# Fitting an antibody to an acidic carrier domain

A phenylalanine surrounded by aspartates and glutamates marks one edge of this site on a carrier domain-containing protein from Candidatus Woesebacteria. The binder is an antibody Fv, with a heavy chain (HC) and a light chain (LC).

Target sequence: MDETLNINKIKELLASQIGVEPEDIDEEDFFTEDLHMTPTDLTDFTNVLEKEGFNTAKVDFTEIETVGDLIEALFQHEELK

Starting antibody: VH: EVQLVESGGGLIQPGGSLRLSCAASGFDFSSTRMSWVRQAPGKGLEWVSVIYKNGRTGYADSVKGRFTISRDNSKNTLYLQMSSLRAEDTAVYYCARNRNSYFVYWGQGTMVTVSS VL: DIQMTQSPFTLSASVGDRVTITCRASQSSSLGANWYQQKPGKAPKLLIYASSNLASGVPSRFSGSESGTDFTLTISSLQPEDFATYYCQQRHKSVFTFGQGTKVEIK

Predicted complex (target, then binder):
Amino acid sequence: MDETLNINKIKELLASQIGVEPEDIDEEDFFTEDLHMTPTDLTDFTNVLEKEGFNTAKVDFTEIETVGDLIEALFQHEELK
Amino acid sequence: EVQLVESGGGLIQPGGSLRLSCAASGFDFSSTRMSWVRQAPGKGLEWVSVIYKNGRTGYADSVKGRFTISRDNSKNTLYLQMSSLRAEDTAVYYCARNRNSYFVYWGQGTMVTVSS
Amino acid sequence: DIQMTQSPFTLSASVGDRVTITCRASQSSSLGANWYQQKPGKAPKLLIYASSNLASGVPSRFSGSESGTDFTLTISSLQPEDFATYYCQQRHKSVFTFGQGTKVEIK
Repeated sequence: MDETLNINKIKELLASQIGVEPEDIDEEDFFTEDLHMTPTDLTDFTNVLEKEGFNTAKVDFTEIETVGDLIEALFQHEELK
Repeated sequence: EVQLVESGGGLIQPGGSLRLSCAASGFDFSSTRMSWVRQAPGKGLEWVSVIYKNGRTGYADSVKGRFTISRDNSKNTLYLQMSSLRAEDTAVYYCARNRNSYFVYWGQGTMVTVSS
Repeated sequence: DIQMTQSPFTLSASVGDRVTITCRASQSSSLGANWYQQKPGKAPKLLIYASSNLASGVPSRFSGSESGTDFTLTISSLQPEDFATYYCQQRHKSVFTFGQGTKVEIK
């Protein structure tokens, strides 16, 4: 499993949703404070991830605050579809 | 090579103040999450504080209101300002580089002893 | 609040033994749990992150697993350099919590 390719894909999907370039997204960015995403934006993004084959069963945005947190949650030995 | 070098530990009386420093090198310090973790003699590890890239901070309940974490990105240095020190604050204080939920790199620690 | 309860607190084992250390979290976490090794007079060293991923340079005899709120560190065949104290750790938001530690000693 190529973790780097999947990280790049997650950043591409996020950038597309919020209207920035993937290189403008940092793992240490907070979804709310830094990327200015609303609860609706986060719900929409979860749906985008599911559509792209990521397993979002463990994604809980009350626990996941930064982009890096999300990446860690997605790669806990879950196979990507 | 990642290096984290703590300094500023020593002997202090209860109620005193002390500032710890951690000099960082070998990585992009300004883009990382950093923590302090302590260990009382013969005891386990206890997380103390975190500072994020964006300046947001977090503290263990045991130190809230008494300790302040800060960073100076121009000097690649992490700080812990400790005040109202108590005997139970006696510990080795480690500087640690976070990645998300875990502490990937650790310094060798600096000893703080709070005693009459 | 958040607690990590390790068992056992002390474990006596011989070289070559399979060693299992268990950590139970009071809450589930999106981020799993992490494991550290600490030898006397030394800083801790990351062994396992996100429940089961081996940190760089860590021997393959170490492994980790997760089932619900239970996390396990396994050493498949204990070596002399593995006698140390092991800590589990979890994060919730900006709060990081360690277990009490498990000291692995020579039988």

All structures and changes in binding described here are predicted, not measured. Numbering runs sequentially along each chain, and residues without an HC or LC label belong to the target.

That phenylalanine, Phe30, initially rests against HC Tyr52, HC Asn54 and HC Arg56. HC Arg33 forms salt bridges with Glu28 and Asp69, and LC Arg91 with Glu65 and Asp69, while CDR-H3 and CDR-L1 meet the helix carrying Gly68 and Glu72. Each design is built from, and compared with, the best so far, called the working design.

Design 1. Changing HC asparagine 54 to lysine in CDR-H2 reduces predicted binding. The asparagine lies against Phe30 and hydrogen-bonds to Glu33 and Asp34. Lysine trades these for a salt bridge with Asp29, and HC Arg33 loses its hydrogen bond to Thr66. The new charge pair apparently cannot replace a short, well-fitted side chain, so asparagine stays.

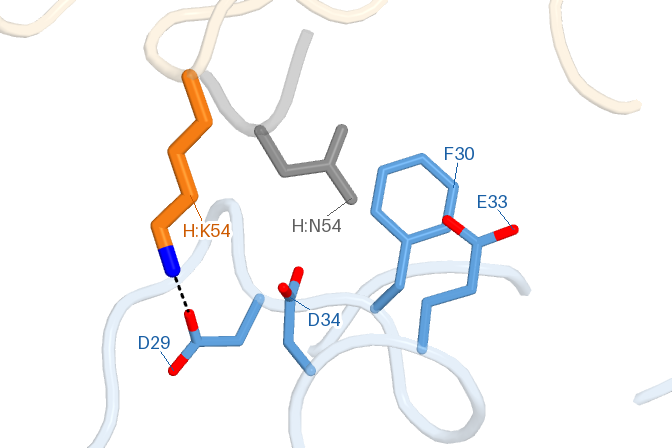
HC asparagine 54 (gray) to lysine (orange), with target Asp29, Phe30, Glu33 and Asp34 in blue. Here and below, any dashes link polar atoms that lie close in one sampled model; the discussion ignores those that don't recur across predictions.

Design 2. With HC asparagine 100 to aspartate and HC tyrosine 102 to aspartate, both in CDR-H3, predicted binding is far weaker. The original residues contact Gly68 and Glu72 respectively, but neither replacement can be placed reliably. Repulsion from the acidic surface is plausible, though no dependable structure supports it. Both are discarded.

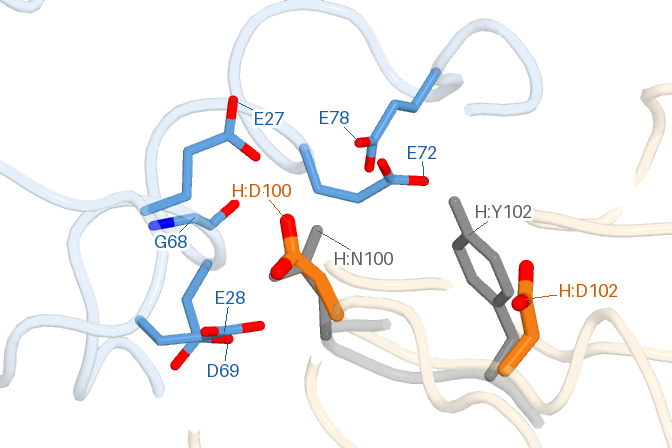
HC asparagine 100 and HC tyrosine 102 to aspartate, with target Glu27, Gly68, Asp69 and Glu72.

Design 3. HC tyrosine 102 to arginine, LC leucine 31 to phenylalanine and LC histidine 92 to arginine together improve predicted binding. HC Arg102 makes a salt bridge with Glu72, where tyrosine only packed. In CDR-L3, LC Arg92 replaces a hydrogen bond to Glu63 with salt bridges to Asp60 and Glu63. LC Phe31 keeps leucine's helix contacts and also reaches Glu63 and Ile64. Matching charge and broader packing may both contribute, and this becomes the working design.

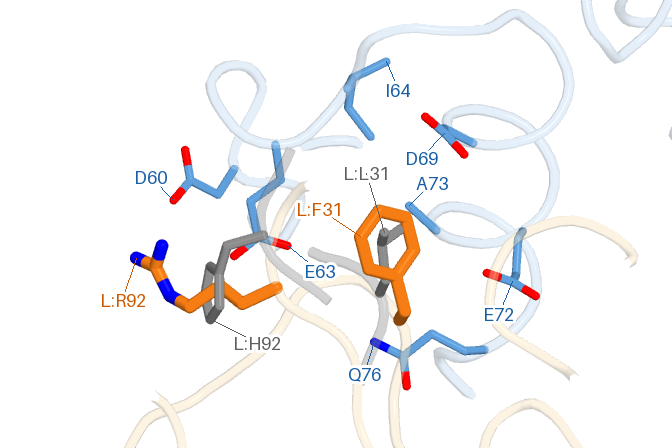
LC leucine 31 to phenylalanine and LC histidine 92 to arginine, with target Asp60, Glu63, Ile64 and Glu72.

Design 4. The combination of HC tyrosine 52 to phenylalanine, HC serine 101 to glycine and LC serine 30 to lysine is expected to hurt. HC Phe52 still meets Phe30 and adds Thr66, while LC Lys30 swaps a hydrogen bond to the Asp60 backbone for packing against Asp60 and Glu63. Glycine gives up the serine's hydrogen bonds to Glu72, a likely cost, though not one tested alone. None is kept.

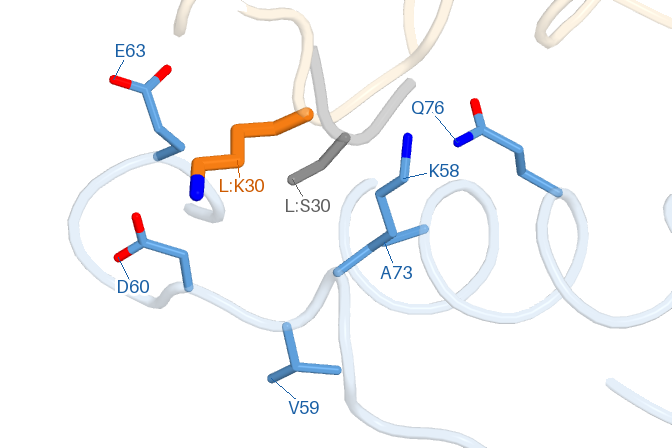
LC serine 30 to lysine, with target Lys58, Asp60 and Glu63.

Design 5. For HC serine 101 to arginine, LC serine 28 to arginine and LC serine 52 to lysine, the predicted effect is negative. HC Arg101 leaves Glu72 for Asp69 and the Glu63 backbone, while HC Arg33 loses Asp69 and Thr66, suggesting that the arginines compete. Neither new LC side chain finds a lasting partner. The working design stands.

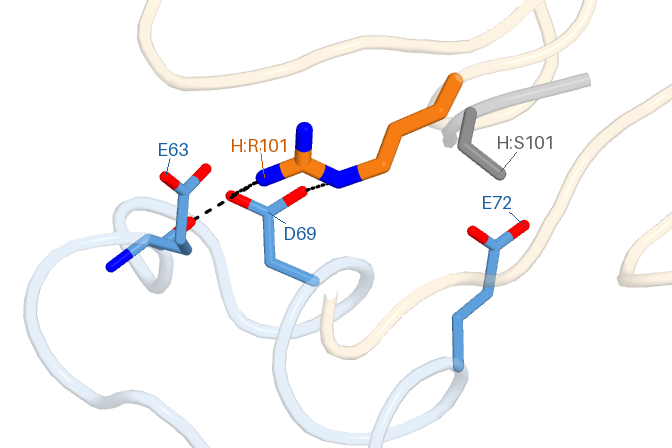
HC serine 101 to arginine, with target Glu63, Asp69 and Glu72.

Design 6. HC tyrosine 52 to isoleucine, LC serine 29 to asparagine and LC alanine 50 to serine weaken the modelled interaction. HC Ile52 still contacts Phe30, LC Ser50 still contacts Gln76, and LC Asn29 remains peripheral. HC Arg33 loses its bond to Thr66, but the contacts offer no clear explanation. All three are dropped.

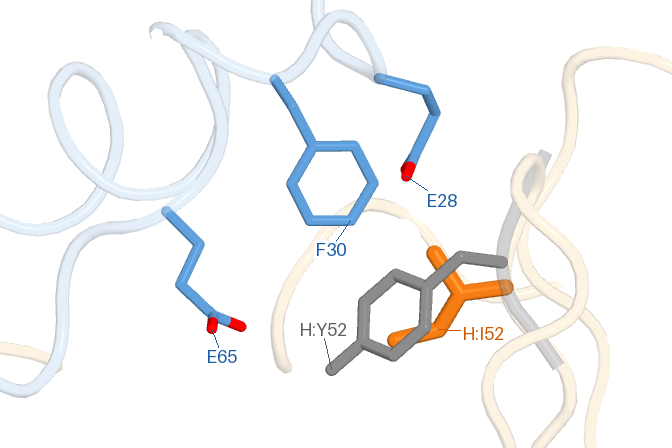
HC tyrosine 52 to isoleucine, with target Glu28, Phe30 and Glu65.

Design 7. LC serine 30 to aspartate and LC serine 51 to proline leave predicted binding essentially unchanged. Aspartate preserves the hydrogen bond to the Asp60 backbone and lies against Val59, Asp60 and Ala73, and proline settles against Gln76. LC Phe31 loses Ala73, so gains and losses may cancel. The serines remain.

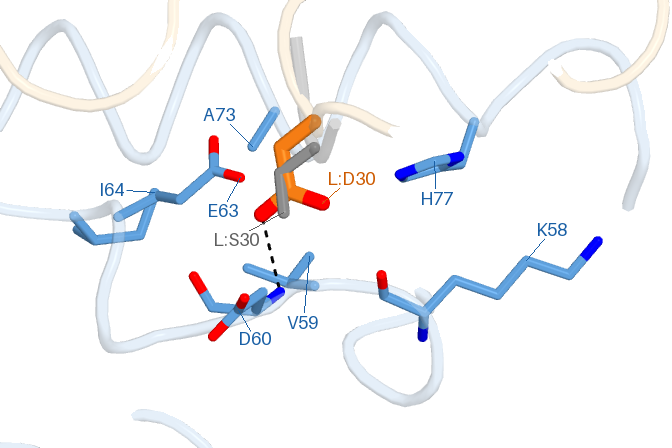
LC serine 30 to aspartate, with target Val59, Asp60 and Ala73.

Design 8. Changing HC asparagine 100 to tyrosine strengthens predicted binding. In the working design, asparagine touches Gly68 and Glu72. Tyrosine retains both and adds packing and a hydrogen bond with Glu27. Glycine leaves the helix surface open, which probably suits a broad, flat ring. Here the gain belongs to a single substitution, and it is carried forward.

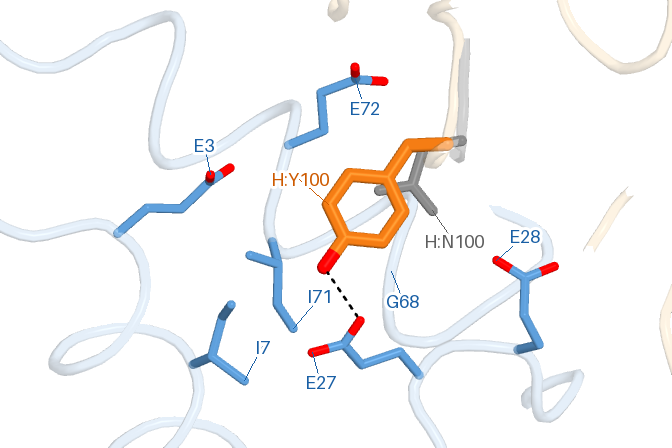
HC asparagine 100 to tyrosine, with target Glu27, Gly68 and Glu72.

Design 9. After HC serine 31 to isoleucine, HC arginine 33 to asparagine and LC tyrosine 49 to arginine, predicted binding is sharply reduced. In CDR-H1, HC Asn33 still reaches Glu28, but the salt bridges to Glu28 and Asp69 and the bond to Thr66 vanish. HC Ile31 only grazes the target, as serine did, and framework residue LC Arg49 exchanges Phe75 packing for a salt bridge with Glu3. Losing the well-connected arginine is the likeliest cause. The set is rejected.

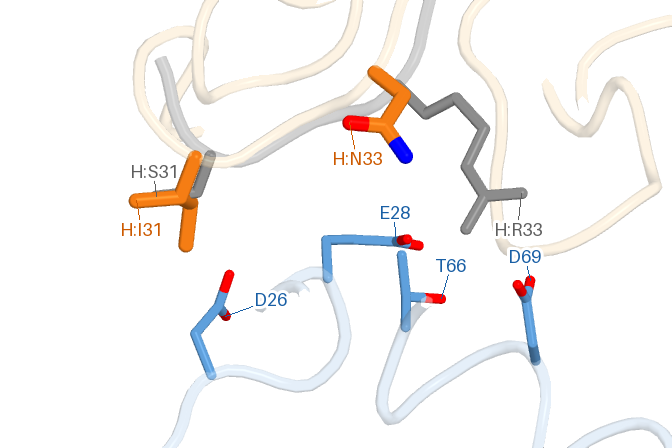
HC arginine 33 to asparagine and HC serine 31 to isoleucine, with target Asp26, Glu28, Thr66 and Asp69.

Design 10. Pairing HC tyrosine 100 to phenylalanine with LC serine 30 to isoleucine is expected to help. The ring loses its hydrogen bond to Glu27 but keeps its packing and adds Leu80, which HC Arg99 now also contacts. LC Ile30 gives up hydrogen bonds to spread across Lys58, Asp60, Glu63 and Ile64. Added packing seems to outweigh the lost polar contacts, although the two contributions cannot be separated. Both enter the working design.

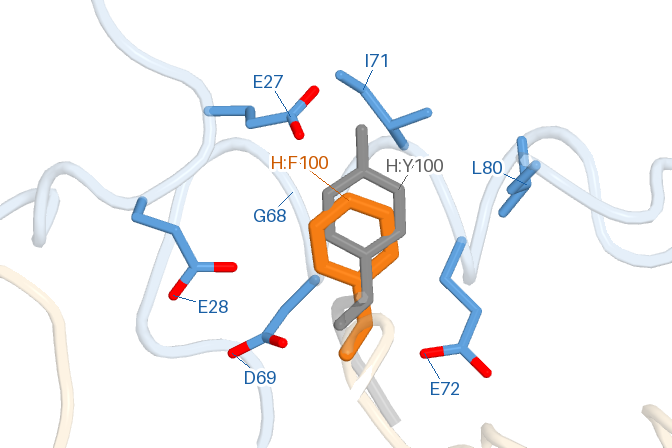
HC tyrosine 100 to phenylalanine, with target Glu27, Gly68, Glu72 and Leu80.

Design 11. HC arginine 56 to glutamate, LC phenylalanine 31 to tryptophan and LC arginine 92 to lysine make little difference to predicted binding. HC Glu56 stays on Phe30 but puts a negative charge beside Glu33, formerly a salt-bridge partner. LC Lys92 preserves the pairing with Glu63, and LC Trp31 extends onto Glu63 and Ile64, perhaps offsetting the repulsion. None is adopted.

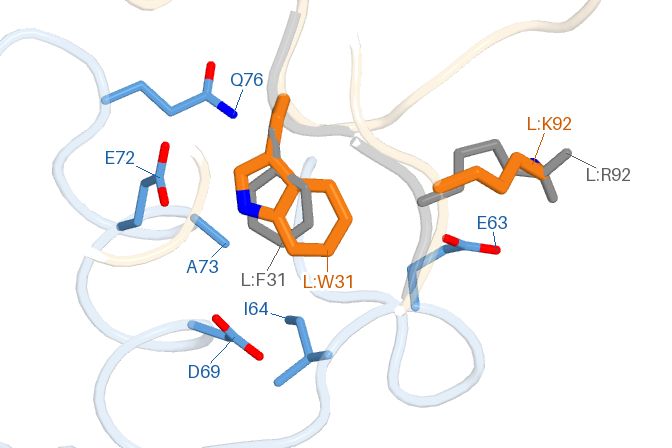
LC phenylalanine 31 to tryptophan and LC arginine 92 to lysine, with target Glu63, Ile64, Asp69 and Glu72.

Design 12. With LC alanine 50 to valine in CDR-L2, the modelled interaction is about as strong as before. Valine adds Glu72 and Phe75 to alanine's contact with Gln76, but HC Arg99 and HC Phe100 lose Leu80. This looks like an even exchange, and alanine stays.

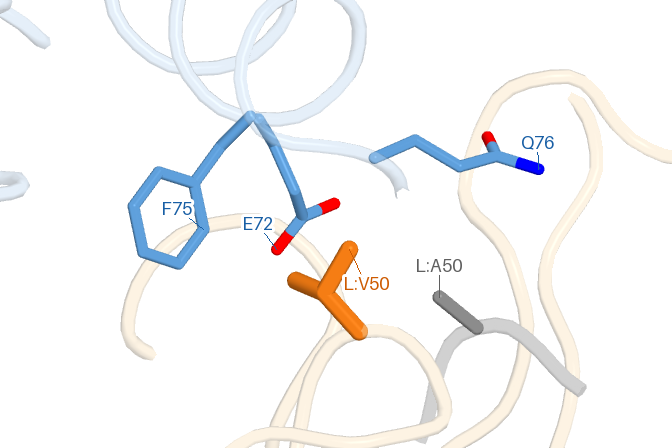
LC alanine 50 to valine, with target Glu72, Phe75 and Gln76.

Design 13. HC phenylalanine 100 to leucine, LC isoleucine 30 to valine and LC asparagine 53 to aspartate have a strongly negative predicted effect. Leucine no longer reaches Glu27 or Leu80, and valine retains only Asp60 from isoleucine's packing partners. LC Asp53 loses the asparagine's contacts with Gln76 and His77. The interface thins in several places, so the cost may be shared, and the working design is retained.

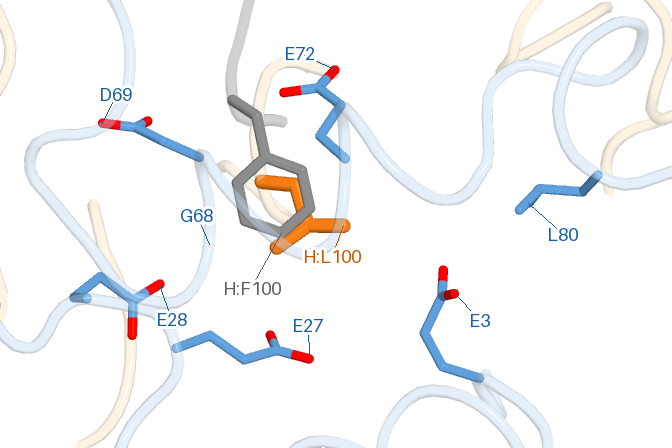
HC phenylalanine 100 to leucine, with target Glu27, Gly68, Glu72 and Leu80.

Design 14. When HC asparagine 54 to threonine accompanies HC arginine 102 to tyrosine, predicted binding is much weaker. Threonine stays against Phe30 without bonding to Glu33 or Asp34. Tyrosine merely brushes Glu72, where arginine made a salt bridge and also bonded to the backbone of Glu78 and Glu79. Either polar network could account for the loss, and neither substitution is kept.

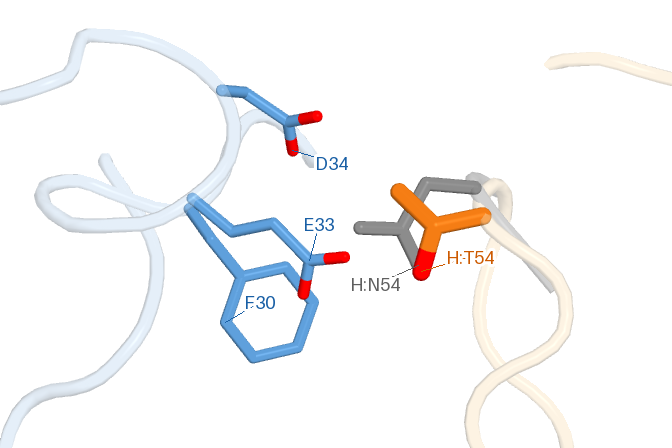
HC asparagine 54 to threonine, with target Phe30, Glu33 and Asp34.

Design 15. With LC isoleucine 30 to valine and LC arginine 92 to asparagine, predicted binding holds roughly steady. Valine covers less of the target loop but gains a backbone hydrogen bond to Gln76, and asparagine gives up the Glu63 salt bridge. New salt bridges from HC Arg99 and HC Arg102 to Glu3 may compensate. This suggests that valine alone does not explain design 13. The working design stays as it is.

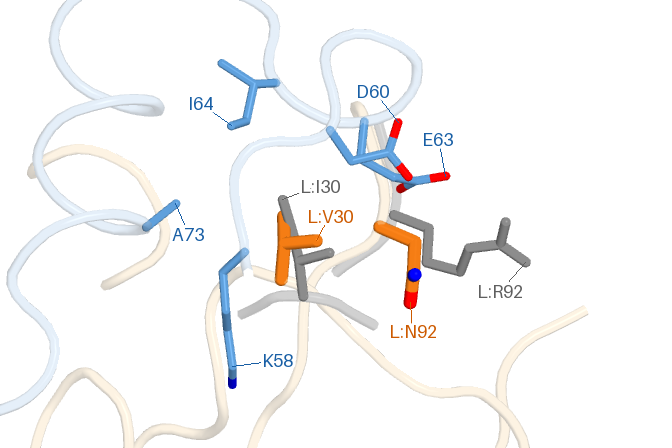
LC isoleucine 30 to valine and LC arginine 92 to asparagine, with target Lys58, Asp60, Glu63 and Ile64.

The best overall is design 10, with far stronger predicted binding than the start and a confidently modelled interface. Its new residues are HC Phe100, HC Arg102, LC Ile30, LC Phe31 and LC Arg92.

Final antibody: VH: EVQLVESGGGLIQPGGSLRLSCAASGFDFSSTRMSWVRQAPGKGLEWVSVIYKNGRTGYADSVKGRFTISRDNSKNTLYLQMSSLRAEDTAVYYCARNRFSRFVYWGQGTMVTVSS VL: DIQMTQSPFTLSASVGDRVTITCRASQSSIFGANWYQQKPGKAPKLLIYASSNLASGVPSRFSGSESGTDFTLTISSLQPEDFATYYCQQRRKSVFTFGQGTKVEIK

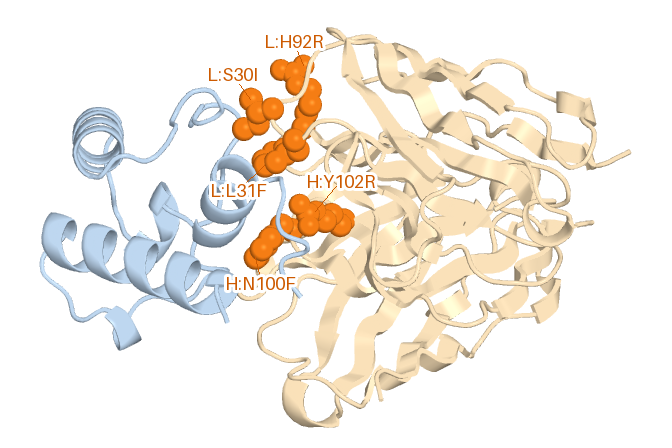
The final complex, with the target pale blue, the antibody pale orange and side chains that differ from the start as orange spheres.

Against this target, the predictions favor positive charges with well-placed partners: HC Arg33 between Glu28 and Asp69, and HC Arg102 beside Glu72. LC Arg91 also pairs with acids but is never varied, while the charges of HC Arg56 and LC Arg92 appear more negotiable. Short hydrogen-bonding side chains suit HC position 54, facing Glu33 and Asp34, and HC position 101, facing Glu72.

For packing, the clearest preference is an aromatic ring at HC position 100, over Gly68. Combined substitutions also support an aromatic at LC position 31 and a branched nonpolar residue at LC position 30, with HC Tyr52 left against Phe30. The predictions argue against putting acids in CDR-H3, shortening the arginines at HC positions 33 and 102, and adding positive charge at the expense of established hydrogen bonds.